Biochemist: What surface of the target does this binder cover?

Structural biologist: A patch of short helices and loops, mixing charged and nonpolar side chains, on a PQQ-binding-like beta-propeller repeat protein from Pseudomonadota. The structures and binding effects are all model predictions, and experiments might disagree.

Biochemist: The target sequence is: MDLNPSKDRLGPPDVKPVERDGVRYAQASDGRDHGAANADGVLVATDAKSGKKLWTLAVYSNPIDPKLELDMQWRFFTSMAFDTDGRLRITNEDGKTFLVDVTTKTVAPAP

The starting binder, a 90-residue minibinder, is: NNHLSKEKLSREEIELARSLLRKYSEEKLGREEAERKVRIFDRYIGQLPPEDQRYFLEKLKEAEKFSAEDMRKLSRYFISQYKAHMKRLQ

The predicted pose of the binder on its target:
Amino acid sequence: MDLNPSKDRLGPPDVKPVERDGVRYAQASDGRDHGAANADGVLVATDAKSGKKLWTLAVYSNPIDPKLELDMQWRFFTSMAFDTDGRLRITNEDGKTFLVDVTTKTVAPAP
Amino acid sequence: NNHLSKEKLSREEIELARSLLRKYSEEKLGREEAERKVRIFDRYIGQLPPEDQRYFLEKLKEAEKFSAEDMRKLSRYFISQYKAHMKRLQ
């Protein structure tokens, strides 16, 4: 028996951390552990050698209807990689893309 | 070998999955998160394809050794499969 899930189904994105210039960038498993309002949409930067947290960033606002299940409303990253101009390109479960400038720690939505 | 049956989980299997989900989510993630996950499980488990229902149960049987992160990934897997299934029905 194959211990892995079916290969043809959509699964939760396993967004791999990326490293650049000694910094490791990863999605927070729960952004609320980092002071964010929501579990989703939080980027964590750590020192690649020491693992010390350097900064966090809420990449997007995700309005939540408190009358509905919270877990069903969260929208986590589905991909994350540096693009050719050096910005961190993040896509989420809604297919929206965001460009993070890791030097200024700012976010711009992509078209 | 554990064959992924085409049959939905039985009532007994659902109760086992629910009990394991509550136990390990509470141990690893705390009571509030566990209650939220059980509520979602109760509402949506029966709407998943049978093989996804069975996969979730089988992973919960392995969850004693899961980290908190593993439990979060399993819960995200559940929700992702439900969303994908509902999208195919539309």

Every swap is in the binder, beginning with R36D in helix 2. What does R36 touch, and how does predicted binding shift, if at all?

Structural biologist: The starting design has no reliable docked position, so I can't give R36 a partner. Predicted binding doesn't shift appreciably. The binder is just as hard to place after the charge reversal, and the starting sequence remains our working design.

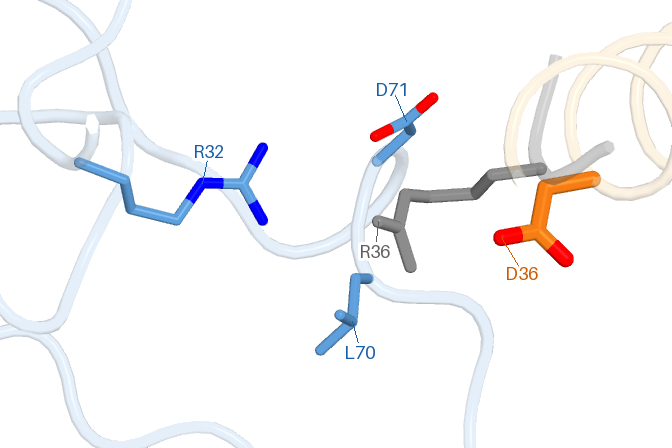
R36D near target R32, L70 and D71, with the old side chain gray, the new one orange and target residues blue. Here and below, any dashes link polar atoms that lie close in one sampled model; the description keeps to bonds found in a majority of the models.

Biochemist: Is binding gained or reduced with K73R/S80A, both in helix 4?

Structural biologist: Neither original residue has a contact I can trust. Predicted binding is about unchanged. In the variant, A80 rests against target P12, while R73 finds no consistent partner. The pair is set aside.

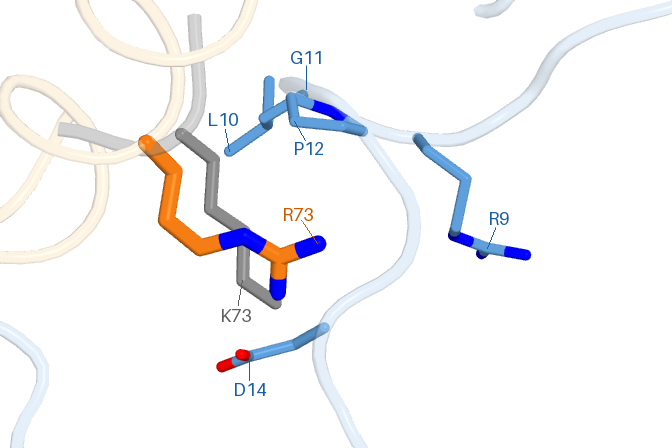
K73R with target R9, L10, G11, P12 and D14.

Biochemist: Will the target be bound less tightly after N1Q?

Structural biologist: N1 is in the loop at the binder's tip, with no assignable partner. The prediction is about equally tight binding. A slightly longer amide leaves the docking unresolved, and N1 stays.

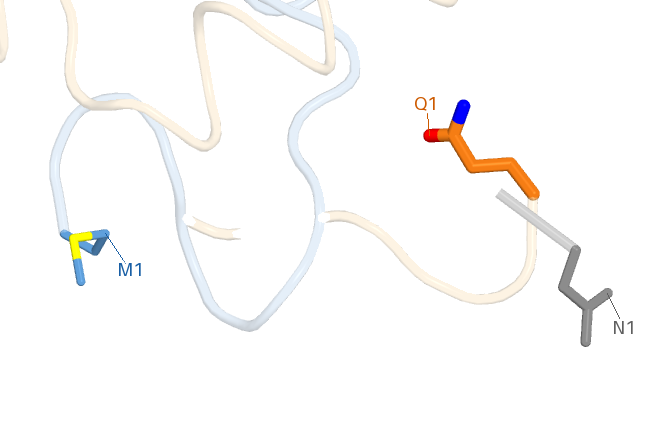
N1Q with target M1.

Biochemist: Does K83R, in helix 4, favour or disfavour binding?

Structural biologist: K83's contacts are likewise unknown. The swap strongly favours predicted binding and gives us a new working design. R83 hydrogen-bonds to the backbone of target M72 and W74, forms a salt bridge with target E93, and lies against target R75 despite their like charges. Arginine's flat guanidinium group can donate hydrogen bonds in more directions than lysine's amine, which probably lets it anchor the helix here.

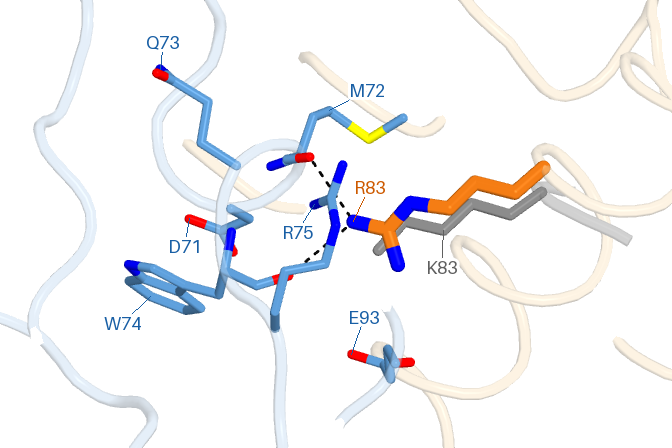
K83R with target M72, W74, R75 and E93.

Biochemist: Does F66R leave binding intact?

Structural biologist: F66 sits in a loop and has no lasting contact with the target. Yes, predicted binding is essentially untouched. R66 finds no partner either, which may explain the indifference, although binder Y77 now meets target P12. We keep F66.

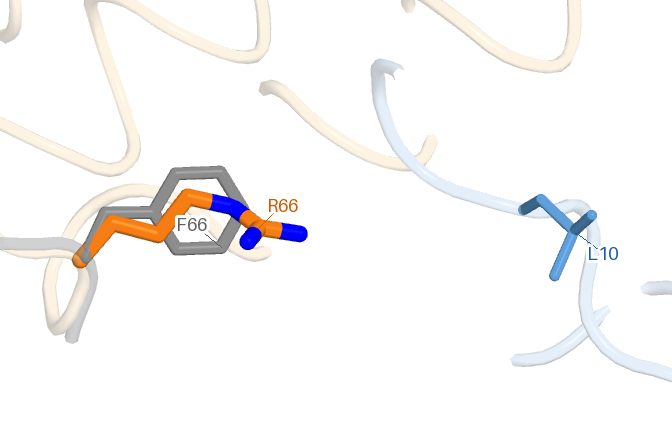
F66R with target L10.

Biochemist: Can you tell me how binding shifts with S80A alone?

Structural biologist: S80 only grazes target P12. Predicted binding shifts upward, and the swap is kept. A80 just brushes target E93, so contacts explain little. Alanine suits a helix better than serine and may steady the turn preceding binder R83. The earlier neutral result with A80 came alongside K73R and without that arginine anchor.

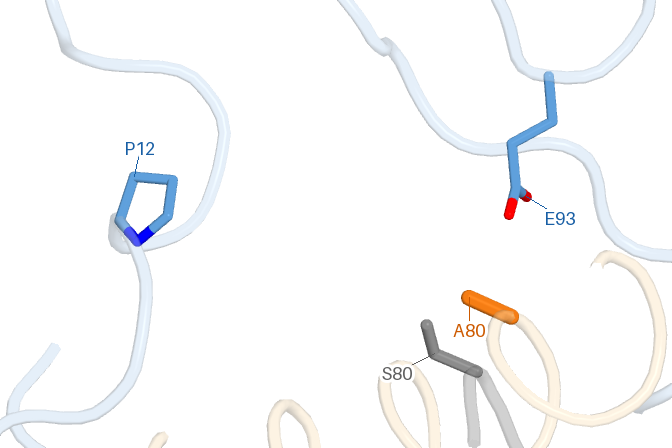
S80A with target P12 and E93.

Biochemist: Is anything gained or lost with the binder's E69D?

Structural biologist: This helix 4 glutamate lightly touches target S29. Neither; computed binding is about the same. The shorter aspartate hydrogen-bonds to S29, and binder R43 settles against the target's own E69, but these contacts bring no clear benefit. The glutamate stays.

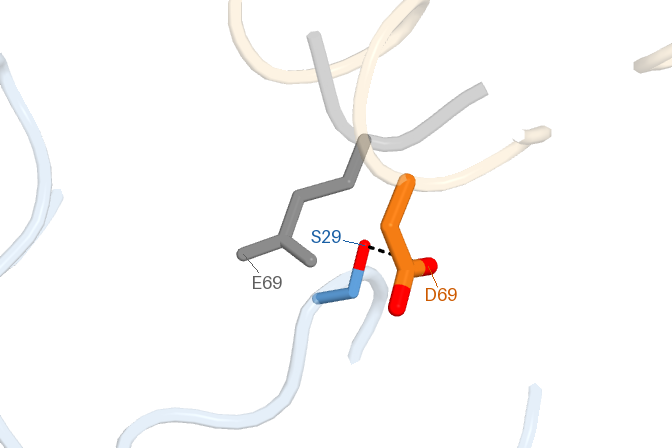
Binder E69D with target S29.

Biochemist: Will the grip be looser after S75H/H85Q?

Structural biologist: Both are in helix 4, and neither holds on to the target. No, it is predicted to be tighter, and both swaps join the working design. H75 lies against target D71 and hydrogen-bonds to it, while binder R43 meets target E69. Q85 still has no regular partner. Histidine's longer reach is a plausible explanation, but I can't divide the credit between swaps made together.

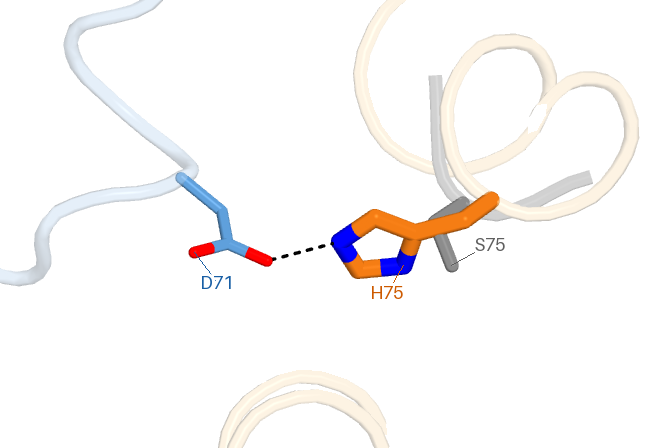
S75H with target D71.

Biochemist: Would you say I79M favours or disfavours binding?

Structural biologist: I79, in helix 4, nestles against target D71 and M72. The swap strongly disfavours predicted binding, so isoleucine stays. M79 retains M72 but loses D71. Binder R43 also leaves target E69, while binder R39 pairs with that glutamate and binder Y77 meets target P13. I infer that the compact, branched isoleucine fills this spot better than a flexible methionine, even though both are hydrophobic.

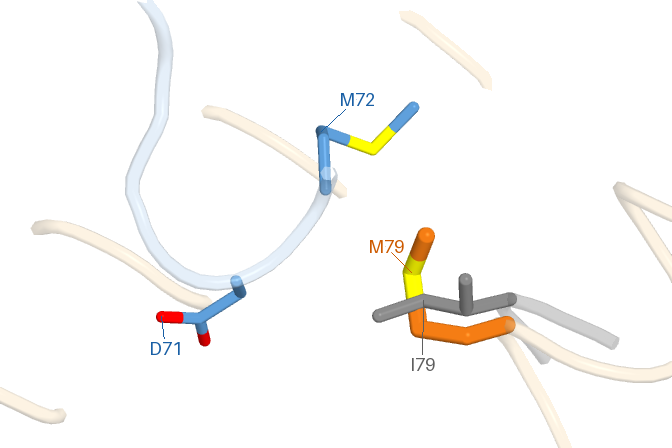
I79M with target D71 and M72.

Biochemist: Does binding survive K37H/Y82I intact?

Structural biologist: K37, in helix 2, skims target D71, and Y82, in helix 4, leans on target M72. No, predicted binding is badly impaired, and the pair is dropped. The replacements keep those same contacts. Elsewhere, binder E33 moves away from target D30 and loses its salt bridge to target R32, and binder R39 again replaces R43 at target E69. Losing positive charge near an aspartate could matter, as could losing an aromatic ring against methionine, but this step can't separate them.

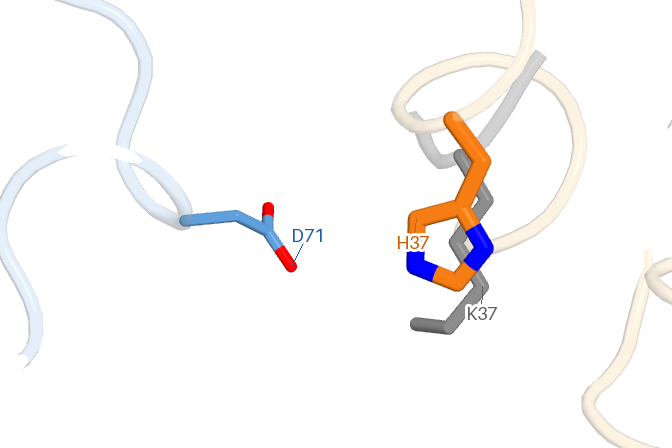
K37H with target D71.

Biochemist: Which way, if any, does binding shift with V38A?

Structural biologist: V38 is in helix 2 and makes no sustained target contact. The predicted shift is upward, so A38 is carried forward. It has no target partner either, but binder R36 now lies against target D71. The effect is presumably indirect, perhaps because alanine stabilises the helix or lets it sit differently within the binder.

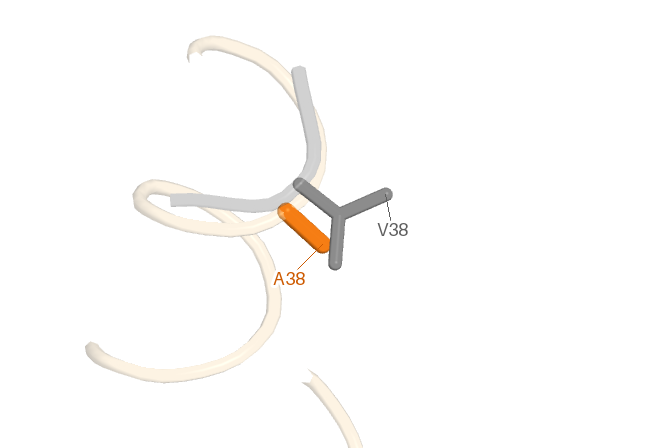
V38A, with no target residue near enough to be drawn.

Biochemist: Is binding gained or reduced with A80P?

Structural biologist: In the current working design, A80 rests on target P13. Predicted binding is greatly reduced, and A80 stays. The proline variant can no longer be docked with confidence. Proline lacks the backbone amide hydrogen that a helix needs, so it probably distorts helix 4 between binder I79 and R83.

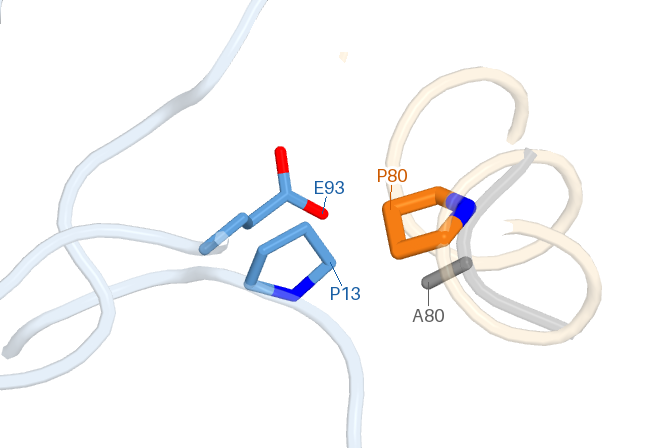
A80P, laid onto the earlier design's pose, with target P13 and E93.

Biochemist: Will the target be held less tightly after E51N?

Structural biologist: E51, in helix 3, makes glancing contact with target R9. Yes, less tightly in the prediction, so we retain E51. Asparagine still grazes R9, but binder R76 loses a salt bridge to target D14. The acid may provide a longer-range attraction to R9, though the local contacts don't establish that.

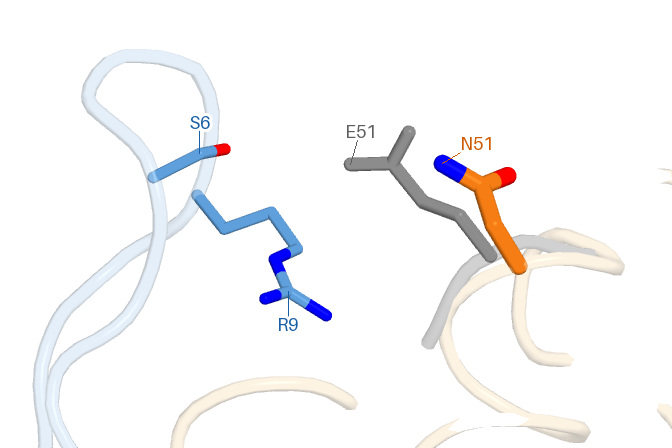
E51N with target S6 and R9.

Biochemist: Does H75Y/Y77Q work for or against binding?

Structural biologist: Binder H75 touches and hydrogen-bonds to target D71, while binder Y77 covers target P5, G11 and P12. The pair works strongly against predicted binding and is discarded. Y75 keeps the D71 interactions and adds target W74, but Q77 only skims target L10, G11 and P13. Binder R36 loses target L70 and D71, and binder K37 loses its salt bridge to D71. New contacts from binder R39 to target E69 and binder Y55 to target L10 don't compensate. I suspect the missing ring at 77, since aromatics pack well on prolines, but the bulkier Y75 could also displace helix 2.

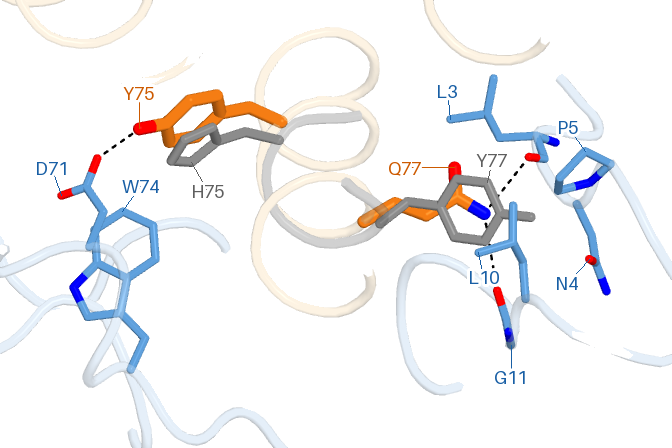
H75Y/Y77Q with target P5, L10, G11, D71 and W74.

Biochemist: Does Y44R, in helix 2, leave binding intact?

Structural biologist: Y44 hydrogen-bonds to target E69 and lies against both E69 and M72. Yes, and it improves predicted binding, so R44 enters the working design. It forms a salt bridge with E69 while still touching M72. Arginine seems to do both jobs, offering charge to the acid and a long side chain for the methionine to pack against.

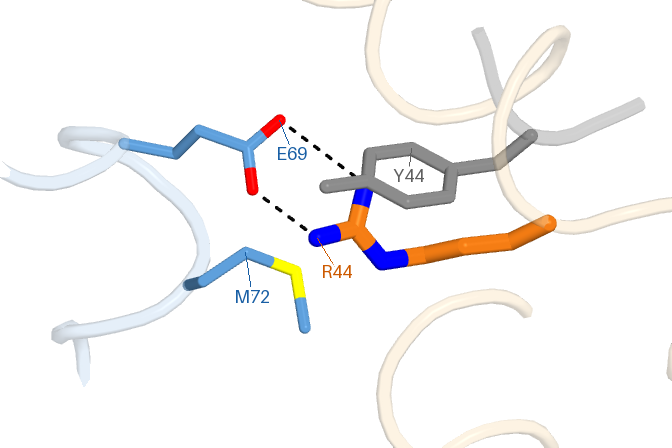
Y44R with target E69 and M72.

Biochemist: How does binding shift, if at all, with R43L?

Structural biologist: R43, next door in helix 2, also forms a salt bridge with target E69. Predicted binding shifts downward, and R43 stays. Leucine hardly reaches E69. Binder R36 also stops packing on target D71, binder K73 stops packing on target D14, and binder E33 comes near the like-charged D71. The lost ion pair is the simplest explanation, even with R44 alongside.

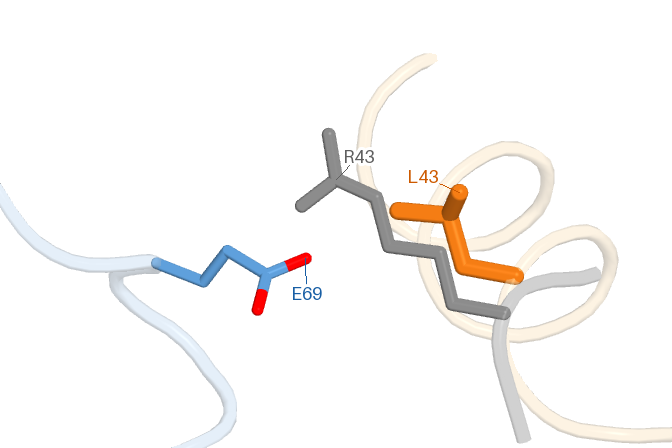
R43L with target E69.

Biochemist: Which design comes out best overall?

Structural biologist: The one carrying V38A/Y44R/S75H/S80A/K83R/H85Q. It is predicted to bind far better than the start, with a confidently modelled interface.

Its sequence is: NNHLSKEKLSREEIELARSLLRKYSEEKLGREEAERKARIFDRRIGQLPPEDQRYFLEKLKEAEKFSAEDMRKLHRYFIAQYRAQMKRLQ

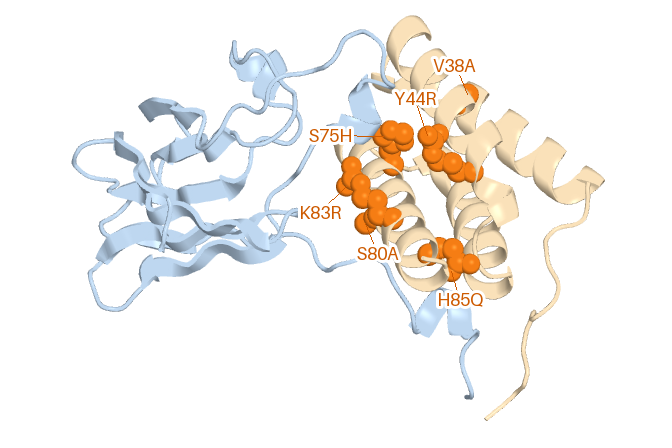
The final complex, with the target pale blue, the binder pale orange and side chains that differ from the start as orange spheres.

Biochemist: So what does this target want from a binder?

Structural biologist: The predictions favour an intact helix 4 with arginine at 83, reaching target E93 and the backbone of M72 and W74. They favour positive charge facing the target's acids: binder R43 and R44 at E69, and binder R36 and K37 at D71, where binder H75 adds a hydrogen bond. Target M72 takes nonpolar packing from binder I40, I79 and Y82, with branched isoleucine preferred to methionine at 79.

Binder Y77 lays an aromatic ring over target L10, G11 and P12, and binder Y55 also covers L10. Further salt bridges join binder E33, R72 and K73 to target R32, D33 and D14, respectively. Apart from 43, 44, 79 and 83, these roles rest on modelled contacts or paired swaps, so they are less certain.

The predictions also favour alanine at binder positions 38 and 80 and glutamate at 51. They argue against proline at 80, against trading the charge at 43 for leucine, and against the two paired swaps that remove tyrosine at 77 or 82.